The target is the MsrB domain of the peptide methionine sulfoxide reductase MsrA/MsrB from Helicobacter pylori, an enzyme that repairs oxidized methionine. The binder is a nanobody (VHH) directed at a site made mostly of loops.

Target sequence: DEVLKKKLTKLQYEVTQNKHTEKPFENEYYNKEEEGIYVDITTGEPLFSSADKYDSGCGWPSFSKPINKDVVKYEDDESLNRKRIEVLSRIGKAHLGHVFNDGPKELGGLRYCINSAALRFIPL

Starting nanobody: QLQLVESGGGLVQAGGSLRLSCTASGSLIPTGWFRQGPGKEREFVAYIYWSDGAIYYADSVKGRFTISRDNAKNTLYLQMNSLKSEDTAVYYCAAKDLLRGRGLVWGKGTRVTVSS

The two are predicted to dock like this:
């Protein structure tokens, strides 16, 4: 925890450790189209591929699936009287965002709506 | 055919109010307002999520603007109070097409001019 406070910006720490949501349409990766992978900012674990990234219009980076099904974990989230499914990284246990079932059906129907501050992009 | 119809723009004196409306047809759910001022890029103003109803505002309008949606009329509203000259812009409604799952559909925009 003290190591993370020194390693991360305040925004990165608050998002990953305290489940804060960054601003929509004003975050680093929501409209990024470059090829590469997105890793857990806290551990470097690969989480998402640009090949699975798509424009959902939600204001945060959106993916149809993780790079591997085992790199993320899920928890029920009933905060704010809303039923959502939280997505966390397997190794870092960092809060990433939420998954919804309103994604494109041809991509499997899921939308992983992920905070940019939880990720670091690595170009191919 | 899918369409967004914005209305309510106009000329208003600083400190005044306007209410914008955006009615969507078909599978569209109107979800957000963006604006483009003279010589500037389009910027986020207010958003109300189709998935869970969560509401977000840009810092520059927080406390002054209120977004709401009437689902029965498929209409999105933006109540703009305490208007300032820097709010002068073309305001665009954005909608989500539930059948496609990706992208936003944009209206043609309605002009708001705030005079001093």
């Amino acid at each position: 925890d003290e190591v993370l406070k020194k390693k991360l910006t305040k925004l990165q720490y608050e998002v990953t450790q305290n489940k804060h949501t960054e601003k929509p349409f004003e975050n680093e990766y929501y409209n990024k189209e470059e090829e590469g992978i997105y890793v857990d900012i806290t551990t470097g674990e690969p989480l998402f591929s640009s090949a699975d990234k798509y424009d959902s219009g939600c204001g945060w980076p959106s993916f149809s699936k993780p790079i591997n099904k085992d790199v993320v974990k899920y928890e029920d989230d009933e905060s704010l009287n809303r039923k959502r499914i939280e997505v966390l990284s397997r190794i870092g246990k960092a809060h990433l965002g939420h998954v919804f079932n309103d994604g494109p059906k041809e991509l499997g129907g899921l939308r992983y709506c992920i905070n940019s501050a939880a990720l670091r992009f690595i170009p191919l | 055919q899918l369409q967004l119809v914005e209305s309510g723009g106009g000329l208003v004196q600083a400190g005044g109010s306007l209410r914008l409306s955006c009615t969507a047809s078909g599978s569209l759910i109107p979800t957000g307002w963006f604006r483009q001022g003279p010589g500037k890029e389009r910027e986020f103003v207010a958003y109300i999520y189709w998935s869970d109803g969560a509401i977000y505002y840009a810092d520059s309008v927080k406390g002054r603007f209120t977004i709401s949606r009437d689902n029965a009329k498929n209409t999105l509203y933006l109540q703009m109070n305490s208007l300032k000259s820097e709010d002068t812009a073309v305001y665009y409604c954005a909608a989500k097409d539930l059948l496609r799952g990706r992208g936003l559909v944009w209206g043609k925009g309605t002009r708001v001019t705030v005079s001093s």

Numbering runs sequentially along each chain and follows no antibody scheme. The site includes the target's loop segments Thr21 to Glu26, Tyr54 to Trp60, Leu80 to Lys83 and Asp102 to Leu107, with Arg84, Phe100 and Arg111 on strands.

All complexes here are computer models, and the outcomes drawn from them are predictions, not measurements. Each round makes one or more replacements in the baseline, the best design so far.

## Round 1: S51Y

The binder's Ser51, which rests against target Phe100, becomes tyrosine. The variant scores about level with the starting design, which remains the baseline. Tyr51 keeps that contact, reaches the target's Arg82 and Arg84, and hydrogen-bonds to its Lys83 backbone, but the added contacts bring no clear advantage.

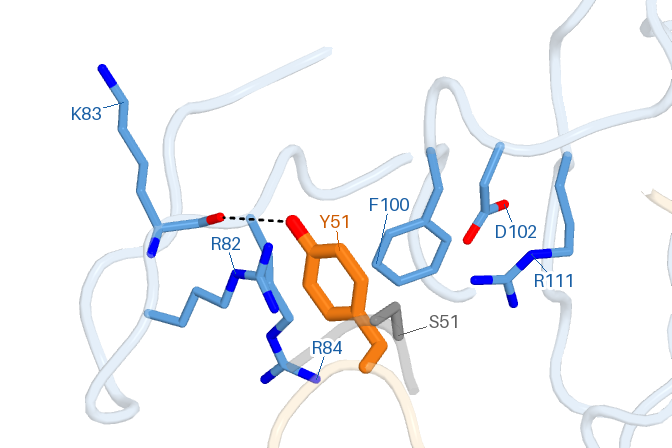
S51Y, with the old side chain in gray, the new in orange, and target residues including Arg82, Lys83, Arg84 and Phe100 in blue. These views use one predicted model apiece and draw its polar contacts as dashes; the discussion ignores those that don't recur across predictions.

## Round 2: K96R

Arginine replaces binder Lys96, which hydrogen-bonds to the backbone of target Ser56. Predicted binding is slightly stronger, and K96R enters the baseline. Arg96 engages target Asp102 through a salt bridge and a hydrogen bond to its backbone. The positive charge of target Arg111 lies close by and may offset part of the gain.

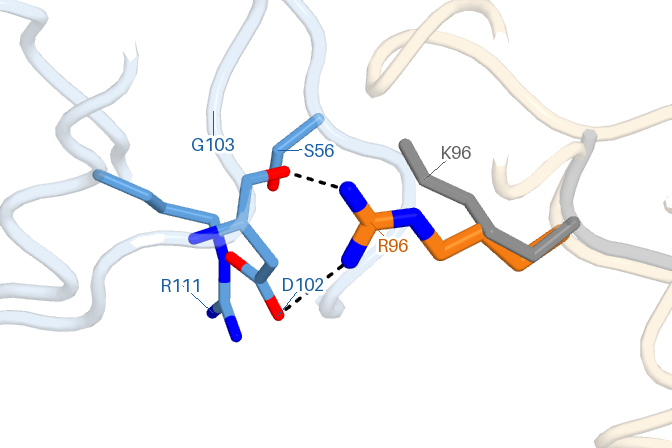
K96R beside target Ser56, Asp102 and Arg111.

## Round 3: S51Y

Tyrosine is tried again at binder Ser51, which now hydrogen-bonds with target Arg82 and Arg111 as well as touching Phe100. Predicted binding hardly moves, so serine stays. Tyr51 makes the same contacts as in round 1 but gives up the bond to Arg111, and gains and losses may cancel.

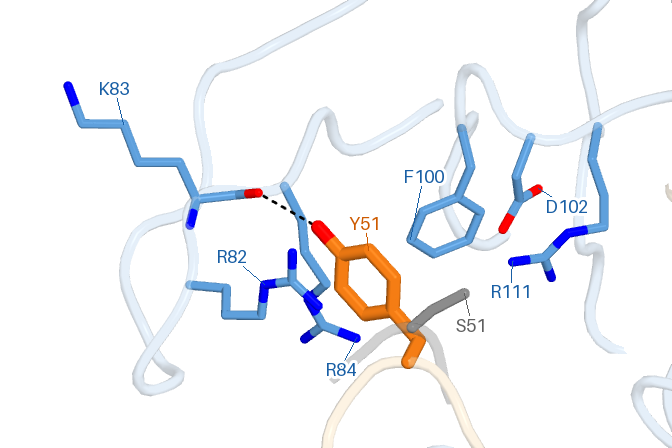
S51Y among target Arg82, Arg84, Phe100 and Arg111.

## Round 4: G103Y

Binder Gly103, joined to target Asp55 by a hydrogen bond between their backbones, becomes tyrosine. The result scores far below the baseline. The nanobody can no longer be placed reliably, so there are no new contacts to interpret. Such a close backbone approach plausibly leaves no room for a ring, or needs a conformation that favors glycine.

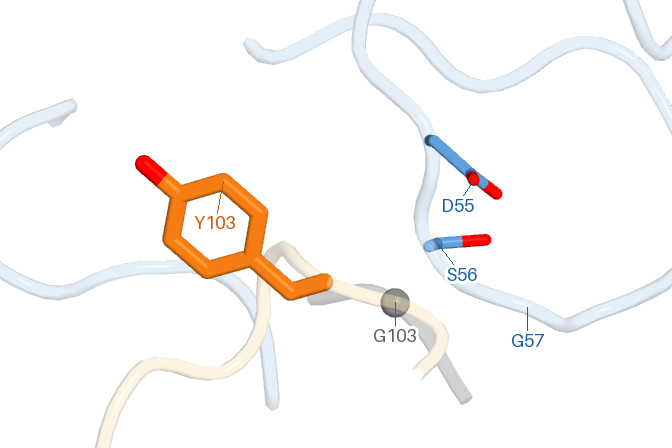
G103Y with target Asp55, Ser56 and Gly57.

## Round 5: Y47H

Histidine replaces binder Tyr47, which lies against target Pro24, Phe25, Cys58 and Trp60 and hydrogen-bonds to the backbone of Gly57 and Cys58. Predicted binding is weaker. His47 retains only Pro24 and Phe25, and binder Trp50 also loses contacts. The smaller ring probably cannot span the two target loops as tyrosine and its hydroxyl do.

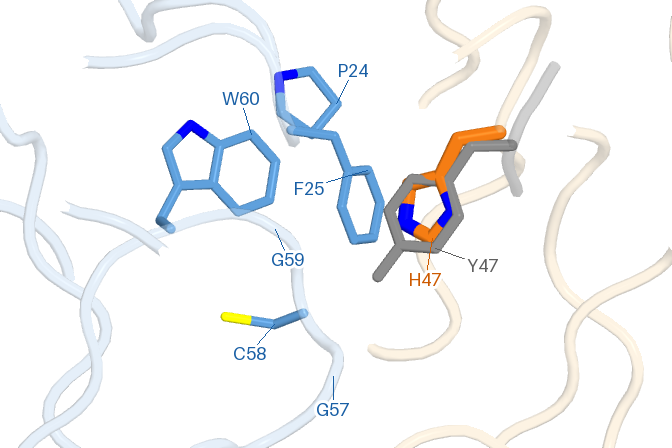
Y47H with target Pro24, Phe25, Cys58 and Trp60.

## Round 6: Y49F

This replacement removes the hydroxyl of binder Tyr49, a residue that touches target Cys58, Trp60 and Arg111 and hydrogen-bonds to the last. The design scores about the same as the baseline and is not kept. Phe49 holds on to Cys58 and Trp60 only, suggesting that the link to Arg111 is worth little.

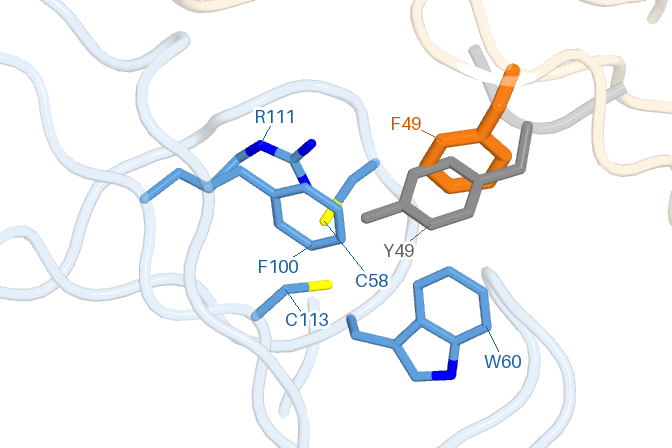
Y49F near target Cys58, Trp60 and Arg111.

## Round 7: R100V

Binder Arg100, which only grazes target Pro104, becomes valine. Predicted binding is essentially unchanged, and the baseline stands. Val100 is just as marginal a neighbor of Pro104, so length and charge seem to matter little here.

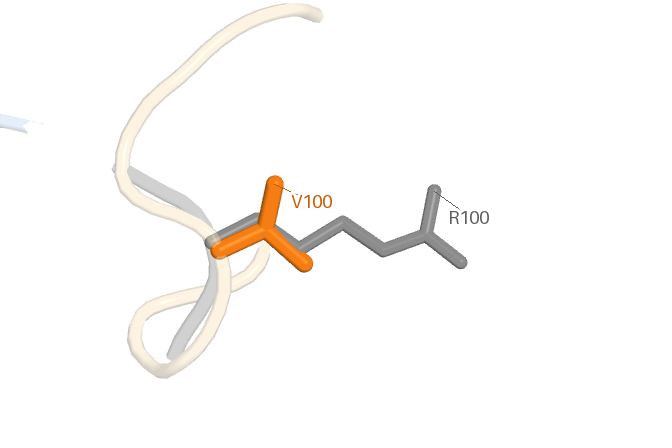
R100V, with no target residue near enough to be drawn.

## Round 8: W50Y

Tyrosine takes the place of binder Trp50, which covers target Gly57, Cys58 and Arg111 and hydrogen-bonds to Asp102. The variant scores below the baseline. Tyr50 hydrogen-bonds to both Asp102 and Arg111 but packs only against Asp102. Its polar contacts apparently do not make up for the broad indole surface over Gly57 and Cys58.

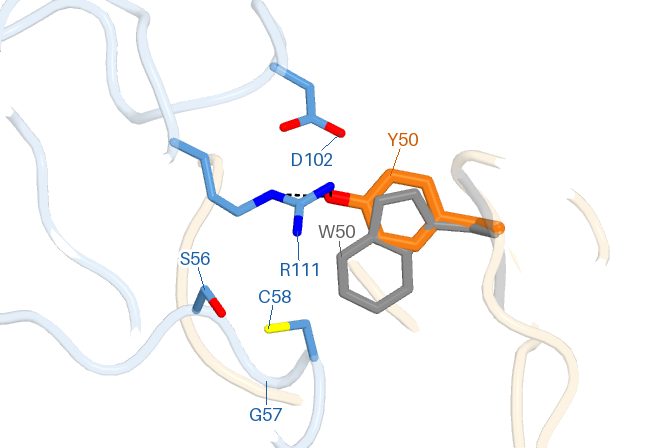
W50Y with target Gly57, Cys58, Asp102 and Arg111.

## Round 9: R102E

Glutamate reverses the charge of binder Arg102, which forms a salt bridge with target Glu106 and leans on Tyr54 and Pro104. Predicted binding comes out weaker. Glu102 still touches Tyr54 but puts a negative charge near Glu106, probably turning attraction into repulsion.

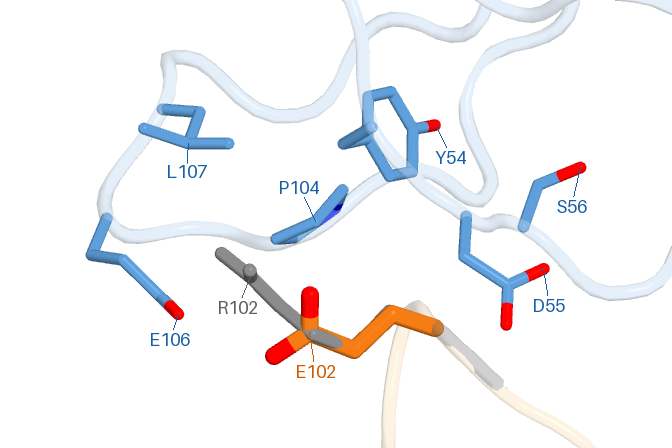
R102E beside target Tyr54, Pro104 and Glu106.

## Round 10: G53E

Binder Gly53, in faint contact with target Arg82, becomes glutamate. The design scores slightly above the baseline, which now carries G53E/K96R. Glu53 has no consistent partner on the target, so its contacts do not explain the gain. Longer-range attraction to the target's basic stretch from Arg82 to Arg84 is one possibility.

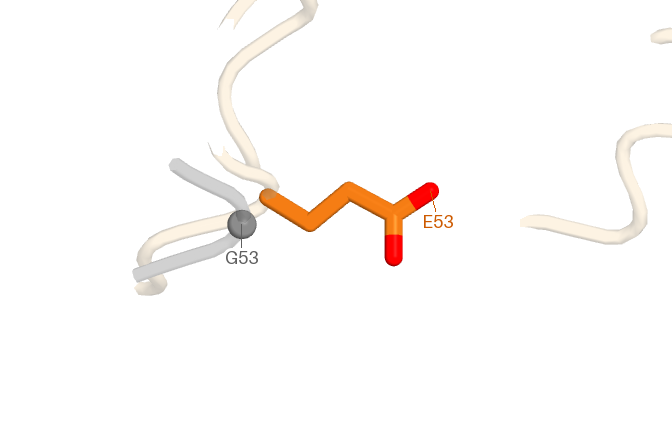
G53E, with no target residue within drawing distance.

## Round 11: R96K

Binder Arg96, now hydrogen-bonded to the backbones of target Ser56 and Asp102 and close to Arg111, reverts to lysine. Predicted binding is slightly weaker. Lys96 keeps only the bond to Ser56. As in round 2, arginine's small advantage seems to come from reaching Asp102.

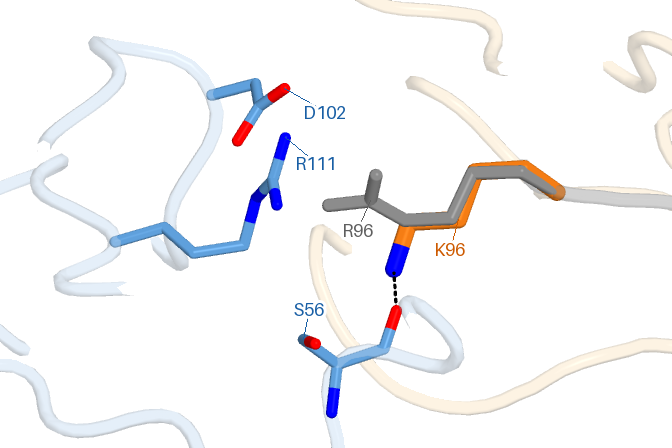
R96K with target Ser56, Asp102 and Arg111.

## Round 12: Y49D

Aspartate replaces binder Tyr49, which in this baseline touches target Cys58 and Trp60 and hydrogen-bonds to the Cys58 backbone. The two designs score about equally, and tyrosine stays. Asp49 merely brushes Trp60, while binder Tyr47 picks up the bond to Cys58. That handover may be why the ring at position 49 is dispensable.

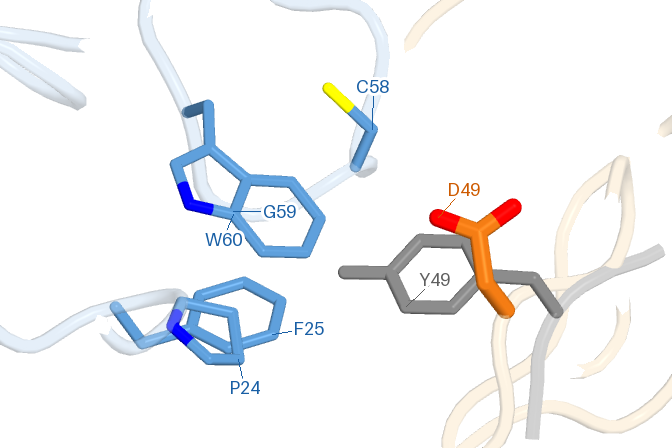
Y49D near target Pro24, Phe25, Cys58 and Trp60.

## Round 13: W50P/S51G/R96K

Three binder residues change together. Trp50 contacts target Gly57, Cys58, Asp102 and Arg111, Ser51 contacts target Phe100 and Arg111, and Arg96 bonds to target Ser56 and Asp102. Predicted binding is far weaker. Pro50 and Gly51 make no lasting contact, and Lys96 is left near Arg111 without its hydrogen bonds. R96K alone costs little, so the stripped and possibly reshaped loop at positions 50 and 51 probably accounts for much of the loss.

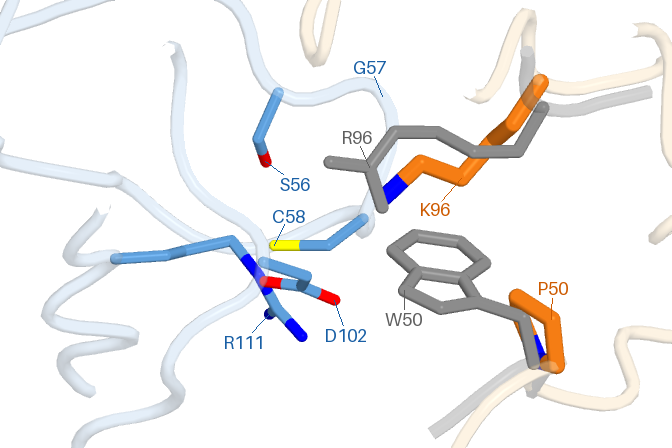
R96K and W50P with target Ser56, Gly57, Cys58, Asp102 and Arg111.

## Round 14: W50Y

With Glu53 now in the binder, tyrosine again replaces Trp50, which still lies on target Gly57, Cys58 and Arg111 and bonds to Asp102. The variant scores below the baseline. This time Tyr50 scarcely reaches Asp102. Binder Glu53 gains contacts with target Asn81 and Arg82, but these apparently cannot replace the indole's packing.

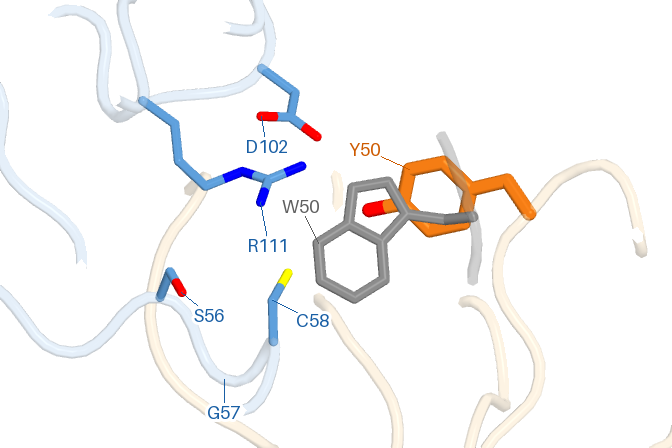
W50Y beside target Gly57, Cys58, Asp102 and Arg111.

## Round 15: Y49D/A54G/G101V

Of the three binder residues replaced, Tyr49 sits against target Cys58 and Trp60, Ala54 grazes target Arg82, and Gly101 skims target Tyr54 and Asp102 to Pro104. The combination gives weaker predicted binding. Asp49 and Gly54 make little or no contact, Val101 presses on target Gly103 and Pro104, and binder Arg102 loses target Tyr54. Since Y49D alone is neutral, crowding by valine is a plausible cause, though A54G cannot be excluded.

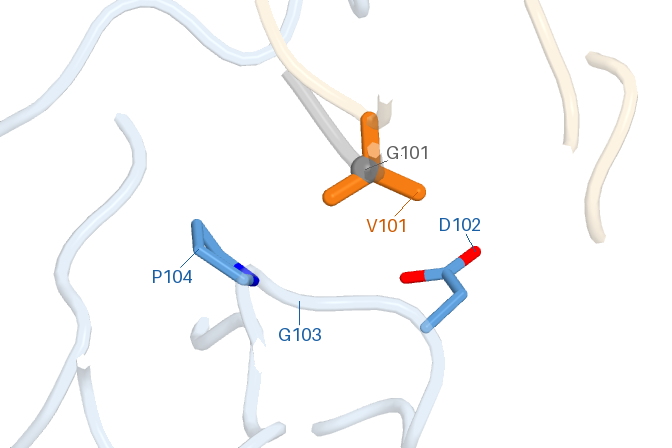
G101V with target Asp102, Gly103 and Pro104.

## Round 16: L104Y

Binder Leu104, resting on target Gly57, becomes tyrosine. The design scores far below the baseline, and modeling yields no trustworthy arrangement of the complex. As at neighboring binder position 103, an aromatic ring may be too large for the space against this target loop.

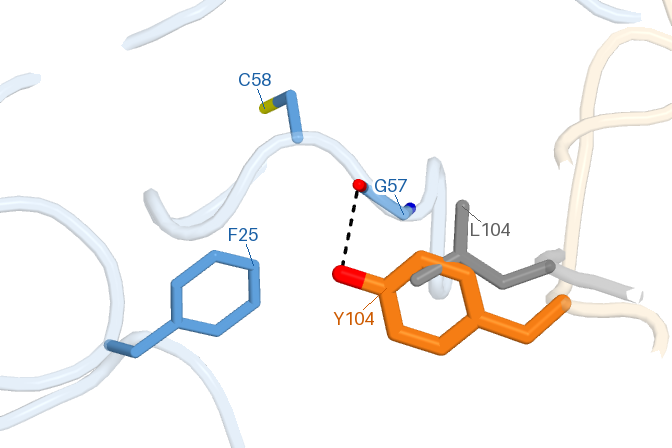
L104Y with target Phe25, Gly57 and Cys58.

## Round 17: G101P

Proline replaces binder Gly101, which lightly contacts target Tyr54 and Asp102 to Pro104. Predicted binding is weaker. Pro101 settles against Pro104, while binder Trp50 loses its packing on target Gly57 and Cys58 and its hydrogen bond to Asp102. Together with round 15, this suggests that glycine's small size or flexibility lets the surrounding residues seat properly.

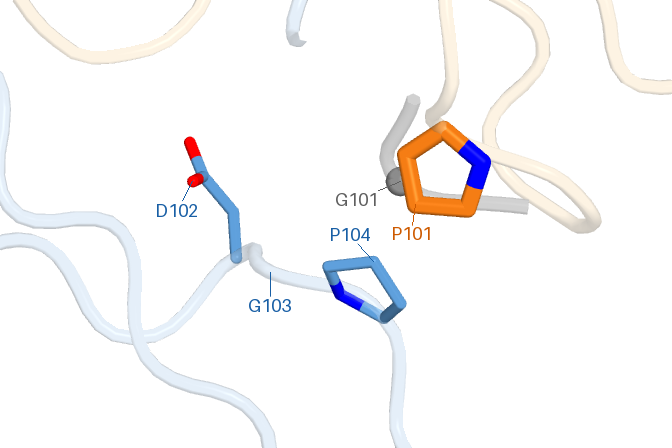
G101P beside target Asp102, Gly103 and Pro104.

## Round 18: Y49D/S51Y/Y56F

Before replacement, binder Tyr49 contacts target Cys58 and Trp60, Ser51 contacts target Phe100 and Arg111, and Tyr56 lies against target Pro24 and Trp60. The variant scores above the baseline, and all three replacements are carried forward.

Asp49 has no stable target contact. Tyr51 packs against target Arg82 and Phe100 and bonds to the Lys83 backbone, while Phe56 adds target Thr21 to its predecessor's contacts. Y49D and S51Y are each neutral alone, which hints that a less polar ring suits position 56. Y56F is not tested alone, however, and the gain may depend on the combination.

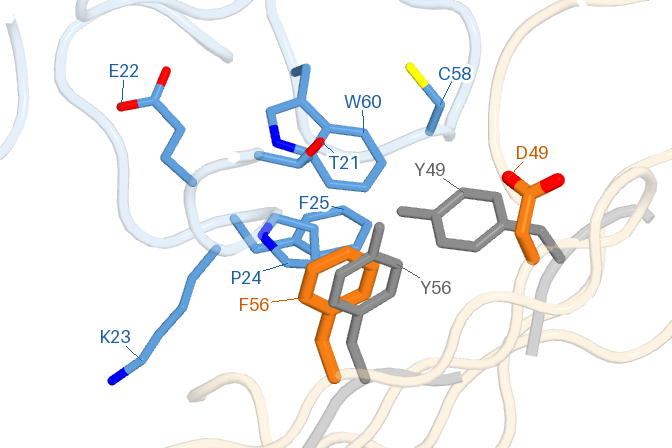
Y56F and Y49D with target Thr21, Pro24, Cys58 and Trp60.

## Round 19: Y51W/R96Q/R102L

This round replaces binder Tyr51, which contacts target Arg82, Lys83 and Phe100, along with binder Arg96 and Arg102, which form salt bridges to target Asp102 and Glu106 respectively. Predicted binding is far weaker. Trp51 and Leu102 preserve the packing at their positions, but Gln96 only brushes target Ser56 and Gly57, and both salt bridges vanish. Their loss is the likely cause, in line with rounds 9 and 11, though the share of each replacement is unknown.

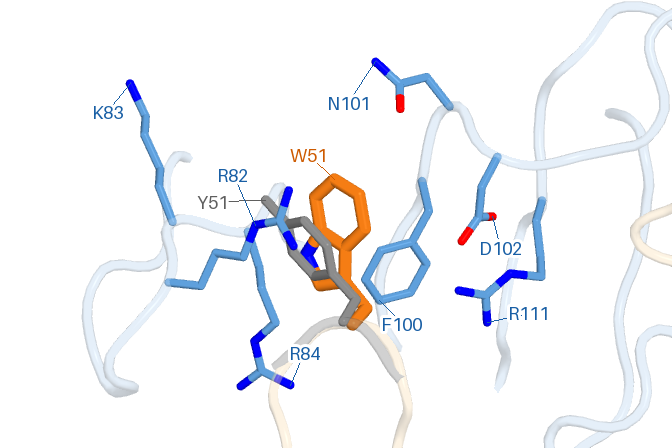
Y51W among target Arg82, Lys83, Arg84 and Phe100.

## The resulting design

The best design is that of round 18. It carries Y49D/S51Y/G53E/Y56F/K96R, scores far above the starting nanobody, and has a confidently predicted interface.

Final sequence: QLQLVESGGGLVQAGGSLRLSCTASGSLIPTGWFRQGPGKEREFVAYIDWYDEAIFYADSVKGRFTISRDNAKNTLYLQMNSLKSEDTAVYYCAARDLLRGRGLVWGKGTRVTVSS

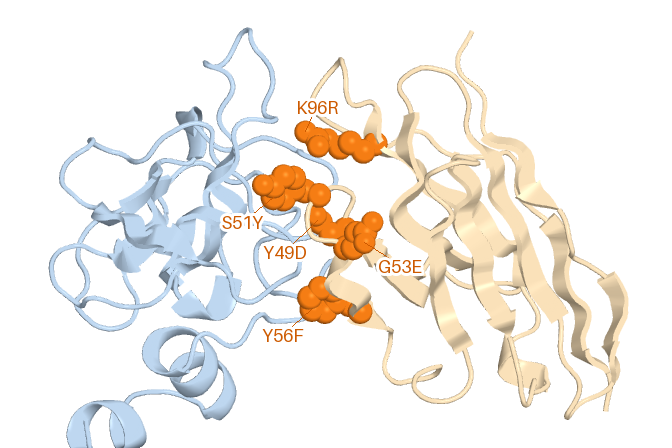
The whole final complex, with the target in pale blue, the binder in pale orange, and side chains that differ from the start as orange spheres.

## What the target wants from a binder

The predictions favor large aromatic side chains over the target's Gly57, Cys58 and Trp60 and the adjacent Pro24 and Phe25. Binder Tyr47 bridges these two loops better than histidine, and Trp50 outperforms tyrosine in both backgrounds tried. Binder Phe56 extends this patch and Tyr51 covers target Arg82 and Phe100, though their benefit appears only jointly with Asp49. Binder Phe34 and Phe44 on target Phe25, and binder Asp59 paired with target Lys23, are present at start and finish but untested.

Facing the target's acidic Asp102 and Glu106, the predictions favor arginine at binder positions 96 and 102. Near the target's basic stretch, binder Asp52 forms a salt bridge and Glu53 gives a slight gain of uncertain origin. Binder positions 49 and 100 tolerate quite different side chains.

The replacements to avoid, according to the models, are smaller rings at binder positions 47 and 50, a negative charge at 102, and added bulk or rigidity where the binder runs close to the target. There the predictions favor keeping the binder's Gly101, Gly103 and Leu104, and tyrosine at either of the last two is the most damaging kind of single replacement tried.